Biochemist: The target is a DUF4440 domain-containing protein from Enterobacterales, possibly just one domain of it. Its sequence is: MNKEDELLAMLVRYEQQLHDPEIRCQPEVVERLLHHDFFEIGRSGRRYSREQVIAALANEAAEPIASDDFALSMHNNGYALLTYRSFILNGQGQNTKQTLRTSLWVACKTTPSRWQMHFHQGTPMAE

The starting minibinder is: SDDRDVSLEVEYDPARRSLQLTLTVDGRTRPFLFAQLAGYSDAEIDDLVSKARELERRVAAAGGSLTREEVADAARALVIAFAN

Structure prediction before any mutation:
């Protein structure tokens, strides 16, 4: 398995931890995954700070969610762009809130095997 | 040739209530679909996992006659039908 595939699998696991109710309710775990300059642009077009996202993940109820179509673009300067689709599993016969998601991950300079999310954006699919 | 060999691997983690589907295409393994199933009953999840493992077995038995897209579409359909 090459380095790109190994990184893809690892970053997908990190993304999923942010949706896991038992993990995301632990702010110290989420803080380790988010770069200190992290910010997010939500489906509404609103900007959210690192502190706002940590609080939201700790306090908001998780929705059942699925993700697929993962793709990684590595850059040799310690950045990786992860893109994927997500959708809500709501049990009402609908595949709802389909979102194209982009996360920019950055390798820690002092611990290059450690990666943190610097940016996340969710864009509603045009349907 | 078998350079289009496709296999599906199903992993369910009951502690996290999460389902992971992994595709291997021509020896290259990548995550394909992940589902967080918080809020569903054990019986509902057992049904989904059982159907996913049946698909896993069917893909293995197909011996390369199913394409990546056919396997991916079938796996997505299982998850979408489960959400219904």
């Amino acid at each position: 398995m090459n380095k790109e595939d190994e990184l893809l699998a690892m970053l997908v696991r990190y993304e999923q931890q942010l949706h896991d109710p038992e993990i995301r309710c632990q702010p110290e775990v989420v803080e380790r995954l988010l770069h200190h300059d992290f910010f997010e642009i939500g489906r509404s077009g609103r900007r959210y700070s690192r502190e706002q996202v940590i609080a939201a993940l700790a306090n908001e109820a998780a929705e059942p969610i699925a993700s697929d179509d993962f793709a990684l673009s590595m850059h040799n300067n310690g950045y990786a762009l992860l893109t994927y689709r997500s959708f809500i599993l709501n049990g009402q016969g609908q595949n709802t809130k389909q979102t194209l998601r982009t996360s920019l991950w950055v390798a820690c300079k002092t611990t290059p095997s450690r990666w943190q999310m610097h940016f996340h954006q969710g864009t509603p699919m045009a349907e | 040739s078998d350079d289009r060999d496709v296999s599906l691997e199903v992993e369910y983690d009951p502690a996290r209530r999460s389902l992971q589907l992994t595709l291997t295409v021509d020896g290259r393994t990548r995550p394909f679909l992940f589902a967080q199933l918080a809020g569903y009953s054990d019986a509902e999840i057992d049904d989904l996992v059982s159907k996913a493992r049946e698909l896993e077995r069917r893909v293995a038995a197909a011996g390369g006659s199913l394409t990546r897209e056919e396997v991916a579409d079938a796996a997505r359909a299982l998850v979408i039908a489960f959400a219904n």

Where does it sit?

Structural biologist: Its third strand pairs with the target strand at Ile65 and Ser67, between a helical face running from Asp5 to Gln16 and a patch around Phe87. All structures and binding changes here are computed predictions, not measurements.

Biochemist: Take the binder mutations A15Y, R28Y, P31A and F32H. Ala15 has no steady contact, Arg28 pairs with target Asp5, Pro31 rests on target Leu8, Ala9 and Val12, and Phe32 grazes the target strand. What do they do to the predicted strength of the complex?

Structural biologist: They weaken it greatly, leaving no reliable pose. Losing both a salt bridge and the proline's nonpolar fit may be responsible.

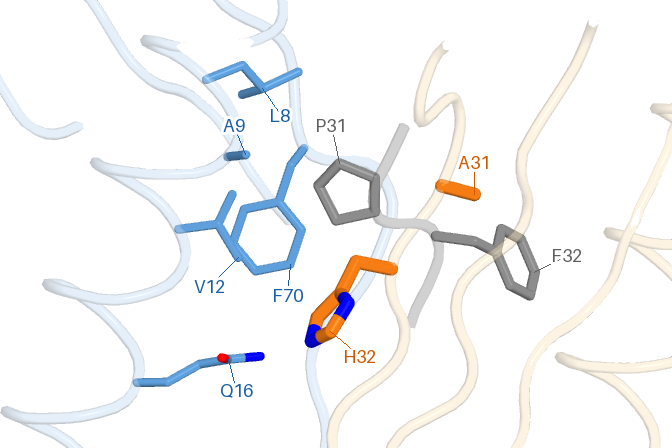
F32H and P31A near target Leu8, Val12 and Phe70, with old side chains gray, new ones orange and target residues blue. Only one of the repeated predictions is pictured each time, with dashes for its possible hydrogen bonds; a bond that most other predictions lack is treated as absent in the text.

Biochemist: Is the binder improved by T29L, R30L, P31Y and R76Q? Thr29 brushes target Asp5, Arg30 pairs with it, Pro31 lies on the target helix, and Arg76 bridges to target Asp68 and Asp69.

Structural biologist: It appears not; predicted binding worsens sharply. The pose shifts, with Tyr31 hydrogen-bonding to Asp68 and the Leu29 backbone to Asp5. These probably cannot replace the arginines' salt bridges.

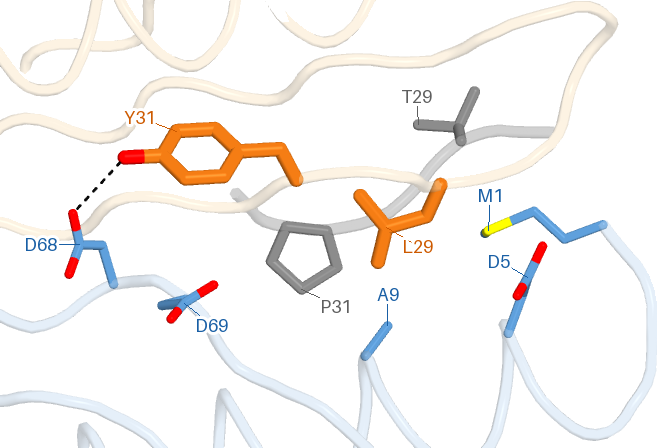
P31Y and T29L near target Asp5 and Asp68, with the old binder laid onto the new pose.

Biochemist: Judge R28H, L33T, F34L and L37Y. Arg28 pairs with target Asp5, Leu33 lies against Asp68, Phe34 against Gln16, and Leu37 skims Leu89. Does predicted binding drop?

Structural biologist: Yes, steeply. No convincing complex emerges, so the cause cannot be traced to one mutation.

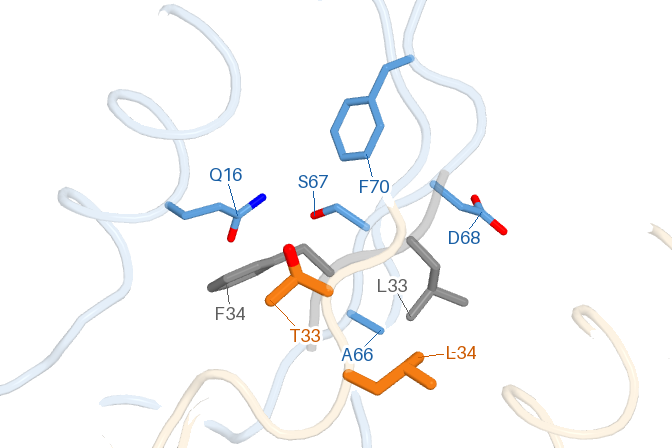
F34L and L33T near target Gln16 and Asp68, laid onto the earlier pose.

Biochemist: Arg30 pairs with target Asp5, Gln36 touches Pro21, Leu37 skims Leu89, and Asn84 hydrogen-bonds to the Gln94 backbone. True or false: R30Y, Q36N, L37I and N84H strengthen predicted binding.

Structural biologist: False; it gets much weaker, and the placement is uncertain. Tyrosine cannot supply the charge Arg30 offers Asp5, which may contribute.

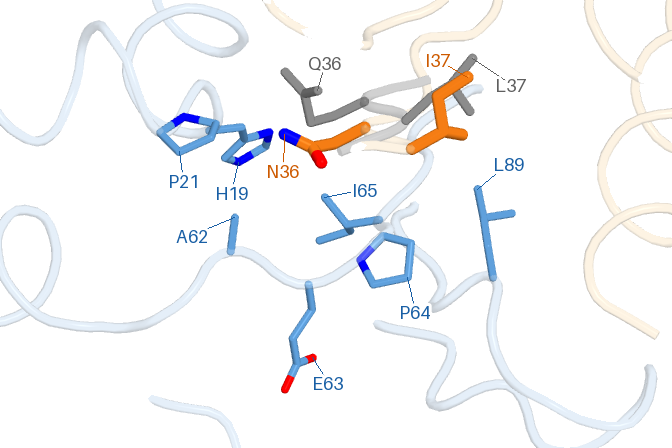
Q36N and L37I near target Pro21, Ile65 and Leu89.

Biochemist: What do R30L and L33W do to the complex? Arg30 meets target Asp5 and Leu8, while Leu33 rests on Asp68.

Structural biologist: They are predicted to weaken it severely, with no dependable pose. Leucine removes a charge, and tryptophan may crowd the paired strands.

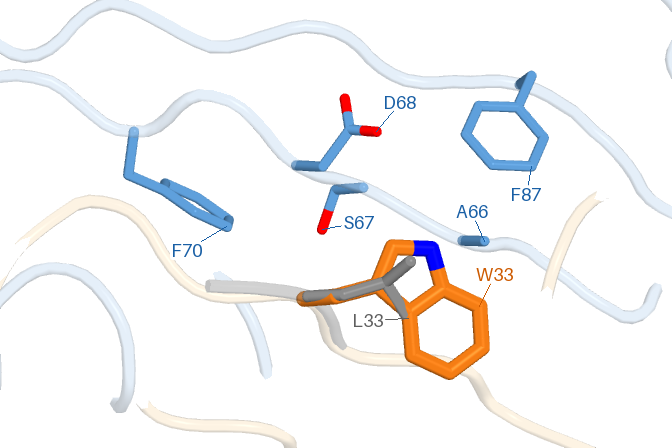
L33W near target Ala66, Asp68 and Phe87.

Biochemist: Is the binder improved by Q36W and Y40I? Gln36 touches target Pro21 and shares a backbone hydrogen bond with Ile65. Tyr40, in a loop, lies on target Pro64 and Leu89.

Structural biologist: It appears so; predicted binding improves, making this the current lead. Trp36 keeps the backbone bond, hydrogen-bonds to target Gln16 and spreads over His19, Asp20, Pro21 and Ile65. Ile40 retains only Pro64. The broad indole ring plausibly helps, though the mutations are not separated.

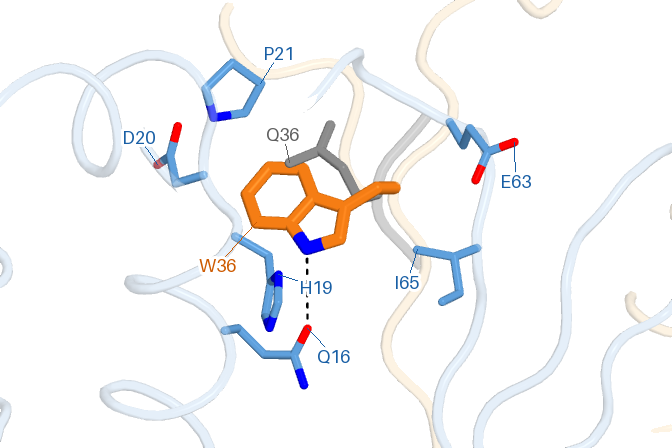
Q36W near target Gln16, His19, Pro21 and Ile65.

Biochemist: Judge D2R and A72R on that lead. Neither loop residue Asp2 nor helix residue Ala72 steadily touches the target. Does predicted binding drop?

Structural biologist: Yes, it drops. Neither arginine finds a steady partner, so the contacts do not explain the loss.

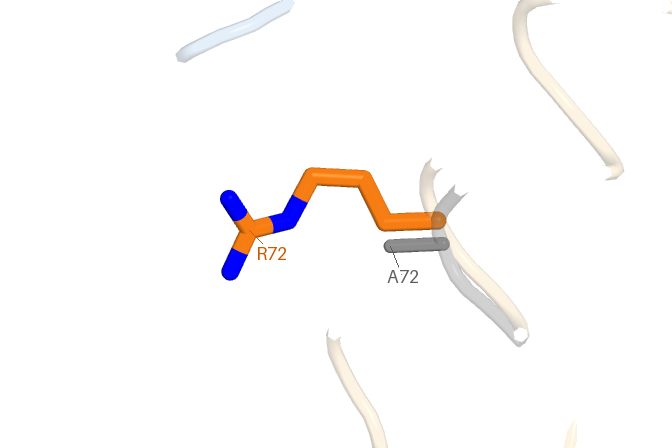
A72R, with no target residue close enough to draw.

Biochemist: Phe34 rests on target Gln16 and pairs its backbone with Ser67, while Ile40 touches Pro64. True or false: F34T and I40F strengthen predicted binding.

Structural biologist: False; it gets weaker. Thr34 adds a hydrogen bond to Gln16 and Phe40 reaches Leu89, but binder Trp36 loses target Pro21. That slip may outweigh the additions.

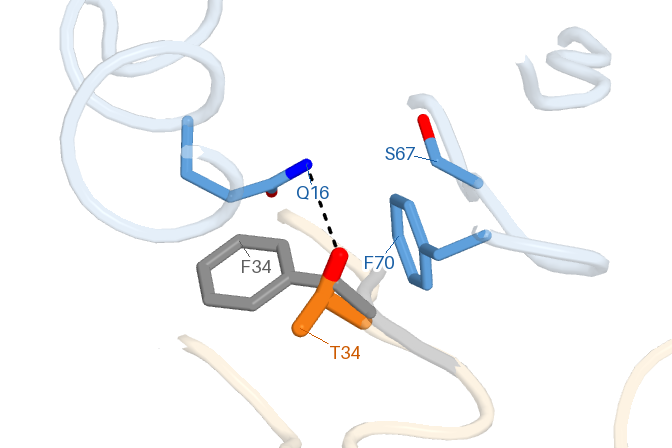
F34T near target Gln16, Ser67 and Phe70.

Biochemist: What do L33Y, A38S, I40E and F82I do to the complex? Leu33 touches target Asp68, Ala38 touches Ala62 and Ile40 touches Pro64, while Phe82 has no steady partner.

Structural biologist: They weaken it greatly in the prediction, and no pose is trustworthy. A bulky ring at 33 or a charge beside Pro64 could be at fault.

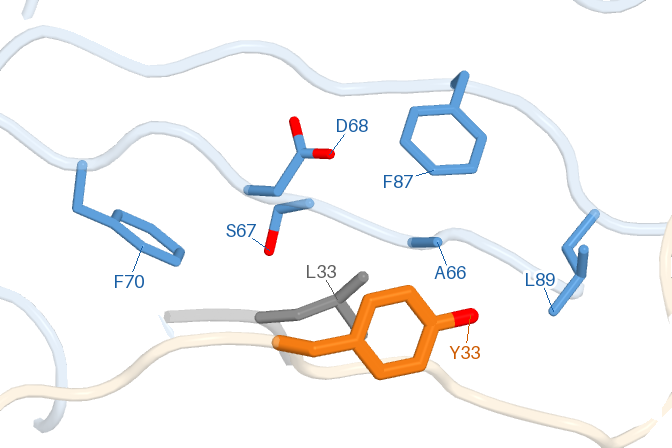
L33Y near target Asp68, Phe87 and Leu89.

Biochemist: Is the binder improved by R30N and L33Y, giving up Arg30's salt bridge to target Asp5 and Leu33's fit against Asp68?

Structural biologist: It appears not; predicted binding falls a long way. Asn30 scarcely reaches Asp5. Tyr33 touches Ala66 and Asp68, but binder Trp36 and Ala83 lose hydrogen bonds to target Gln16 and Gly91, suggesting a disturbance across the interface.

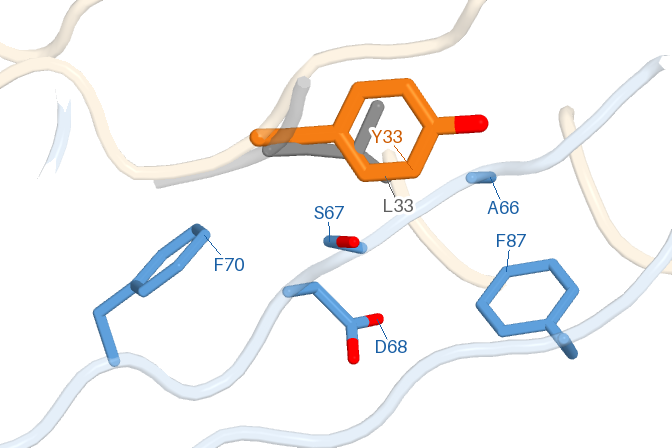
L33Y near target Ala66, Asp68 and Phe70.

Biochemist: Judge P31A and F34K. Pro31 now nestles among target Leu8, Ala9, Val12 and Phe70, and Phe34 lies on Gln16. Does predicted binding drop?

Structural biologist: Yes, heavily. Ala31 makes no lasting contact, probably being too small for that hydrophobic patch. Lys34 keeps the old contacts, but binder Trp36 lets go of Gln16, so either mutation could matter.

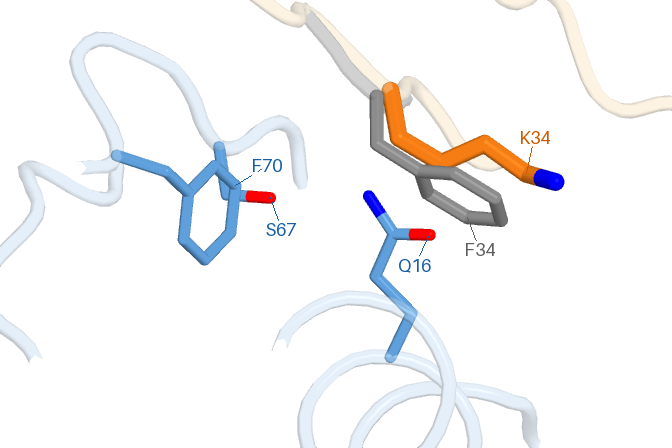
F34K near target Gln16, Ser67 and Phe70.

Biochemist: Val79 rests on target Phe87, Ala83 touches Leu89 and bonds to the Gly91 backbone, and Leu37 and Asn84 only graze target loops. True or false: L37E, V79W, A83N and N84S strengthen predicted binding.

Structural biologist: False; it gets far weaker, with no credible pose. Larger side chains at 79 and 83 might push the binder's second helix away.

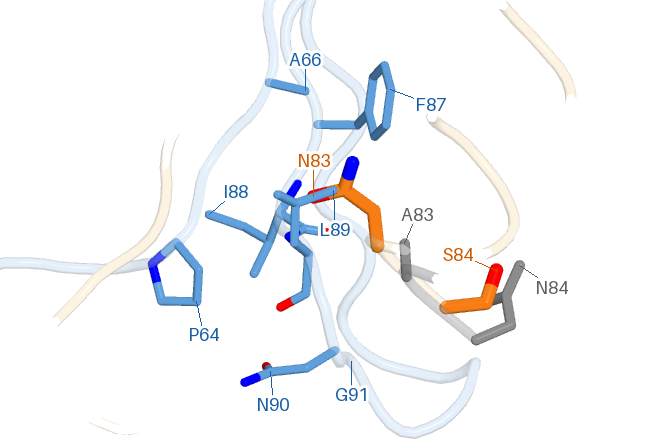
A83N and N84S near target Leu89 and Gly91, laid onto the earlier pose.

Biochemist: What do F32L, F34T, W36Q and I80E do to the complex? Phe32 grazes the target strand, Phe34 lies on Gln16, Trp36 covers Gln16 and His19 to Pro21, and Ile80 touches Phe87.

Structural biologist: They are predicted to strengthen it, and this becomes the current lead. Glu80 still touches target Phe87 and gains a salt bridge with Arg85, although binder Arg76 loses Asp69. Leu32 remains peripheral, Thr34 adds target Phe70, and Gln36 holds His19, Asp20 and Pro21. Binder Gln20 and the Ala35 backbone now hydrogen-bond to Gln16. The new charge pair is a plausible cause, but is not isolated. F34T also appears in a losing variant, so context seems to matter.

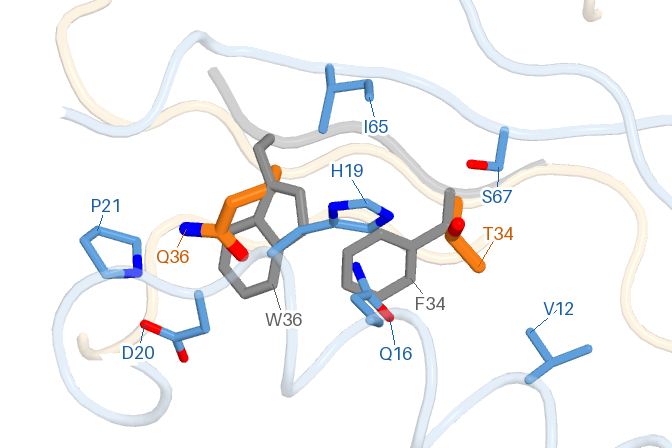
W36Q and F34T near target Gln16, His19, Pro21 and Ser67.

Biochemist: Is this lead improved by A15R, A35E, R76H and V79S? Ala15 skims target Glu22, Ala35 touches Ala66 and Gln16, Arg76 pairs with Asp68, and Val79 covers Phe87 and Leu89.

Structural biologist: It appears not; predicted binding worsens drastically, and the pose is unresolved. The second helix probably gives up both a charge pair and hydrophobic contact.

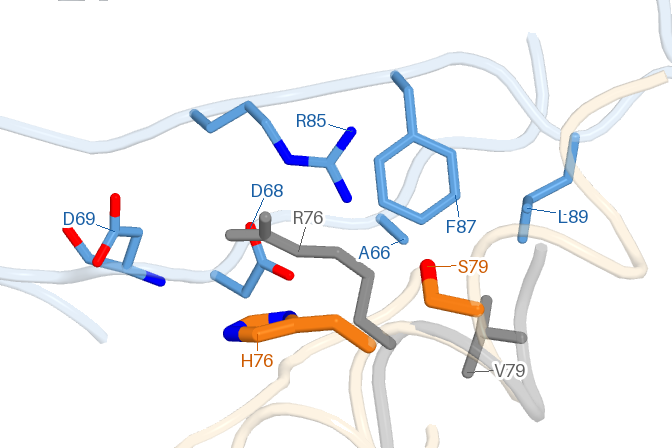
R76H and V79S near target Asp68, Phe87 and Leu89, laid onto the earlier pose.

Biochemist: Judge R28Y and R76L, which replace the arginines paired with target Asp5 and Asp68. Does predicted binding drop?

Structural biologist: Yes, it drops. Tyr28 only brushes target Asn2 and Asp5, while Leu76 settles on Phe87. That nonpolar contact apparently cannot repay two salt bridges.

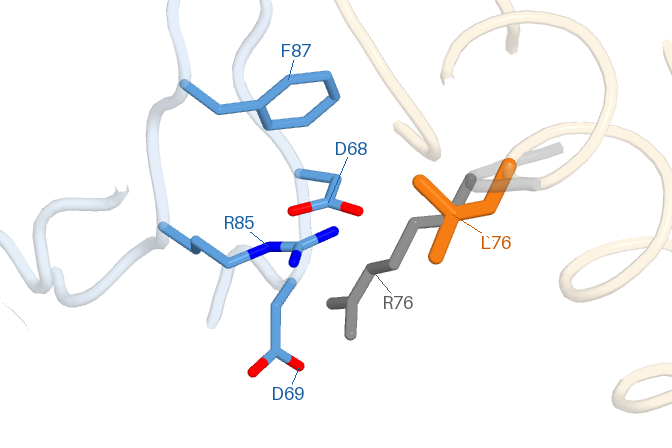
R76L near target Asp68, Arg85 and Phe87.

Biochemist: Arg30 pairs with target Asp5, Pro31 fills the patch around Val12, Ala38 touches Pro21, and Glu80 meets Arg85 and Phe87. True or false: R30L, P31Q, A38I and E80D strengthen predicted binding.

Structural biologist: False; it gets much weaker. Leu30 loses Asp5, Gln31 keeps only Val12, and the shorter Asp80 holds Arg85 but not Phe87. Ile38 adds Ala62, while binder Leu33 leaves Asp68. The combined losses likely dominate.

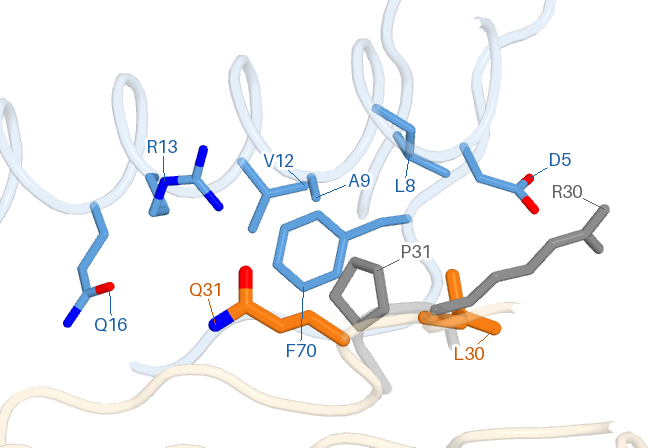
P31Q and R30L near target Asp5, Leu8, Val12 and Phe70.

Biochemist: What do A15K, Q20Y, Q36V and A38S do to the complex? Ala15 skims target Glu22, Gln20 bonds to Gln16, and Gln36 and Ala38 both touch Pro21.

Structural biologist: Nothing notable in the prediction, so the lead stays. Lys15 has no steady partner, Tyr20 lies on target Val12 and Arg13, Val36 keeps the Ile65 backbone bond, and Ser38 keeps Pro21. Salt bridges from binder Glu11 to Arg13 and Arg76 to Asp69 may offset the losses.

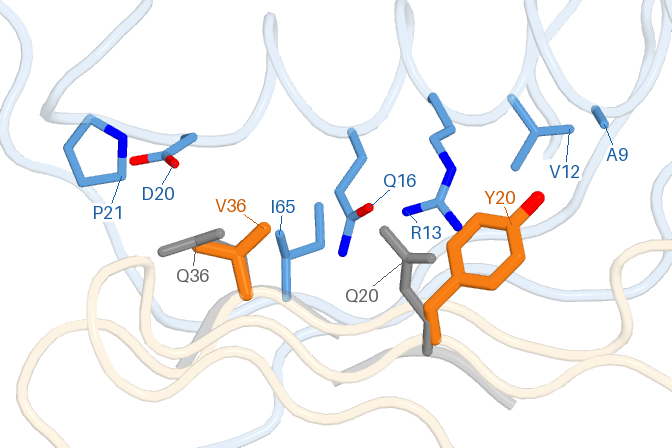
Q36V and Q20Y near target Val12, Arg13, Asp20 and Ile65.

Biochemist: Is the binder improved by S18Q, Q20I, R30K and A83G? Ser18 grazes target Gln16, Gln20 bonds to it, Arg30 pairs with Asp5, and Ala83 touches Leu89.

Structural biologist: It appears not; predicted binding is essentially unchanged, and the lead stands. Gln18 bonds to the Gln16 backbone, while Ile20 and Gly83 make little contact. Lys30 lies on Leu8 without the Asp5 bridge, so that bridge seems dispensable here, perhaps because the same Glu11 and Arg76 pairs form.

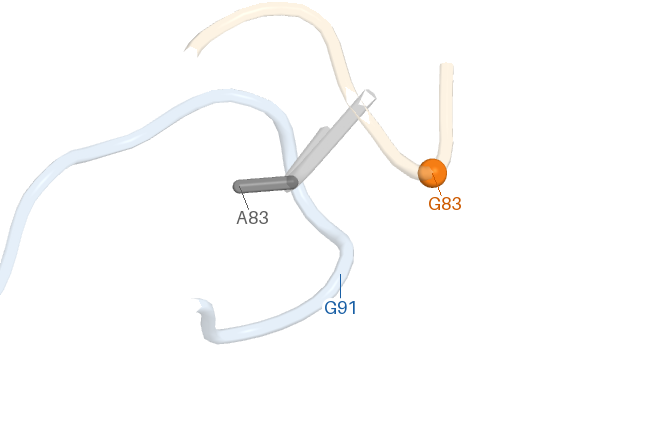
A83G near target Gly91, with the old binder laid onto the new pose.

Biochemist: Judge R28Y, L33I, A35F and Q36I. Arg28 pairs with target Asp5, Leu33 touches Asp68, Ala35 meets Ala66 and Gln16, and Gln36 spans His19 to Pro21. Does predicted binding drop?

Structural biologist: Yes, sharply. Tyr28 and Ile33 still touch their partners, and Phe35 reaches Leu89, but Ile36 keeps only Ile65. The Gln16 hydrogen bonds and Arg28's salt bridge vanish, and binder Arg76 trades Asp68 for Asp69. Added bulk may unsettle these polar contacts.

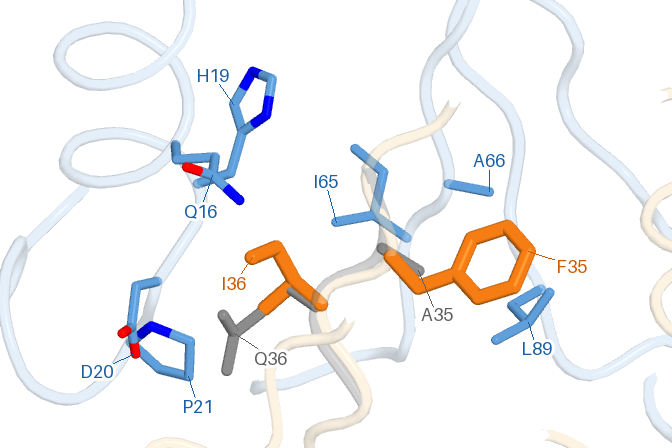
Q36I and A35F near target Pro21, Ile65, Ala66 and Leu89.

Biochemist: Which design comes out best?

Structural biologist: The one carrying F32L, F34T, Y40I and I80E, with Gln36 restored. It has a confidently modelled interface and is predicted to bind far better than the start: SDDRDVSLEVEYDPARRSLQLTLTVDGRTRPLLTAQLAGISDAEIDDLVSKARELERRVAAAGGSLTREEVADAARALVEAFAN

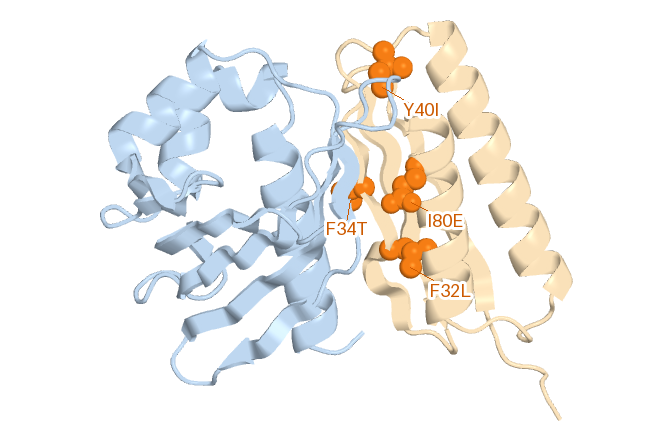
The final complex, with the target pale blue, the binder pale orange and side chains that differ from the start as orange spheres.

Biochemist: What does this target want from a binder?

Structural biologist: The predictions favor a strand whose positions 34 and 36 pair through the backbone with target Ser67 and Ile65, with some freedom in their side chains. They favor proline at 31 against target Leu8, Val12 and Phe70, leucine at 33, alanine at 35, and compact residues at 79 and 83 over target Phe87 and Leu89.

Around that core they favor complementary charges: arginine at 28 and arginine or lysine at 30 near target Asp5, arginine at 76 for Asp68, and glutamate at 80 for Arg85. Avoid neutralizing those basic positions, replacing Pro31, or putting large rings at 33, 35 or 79. Every variant changes several residues, so these preferences remain inferences.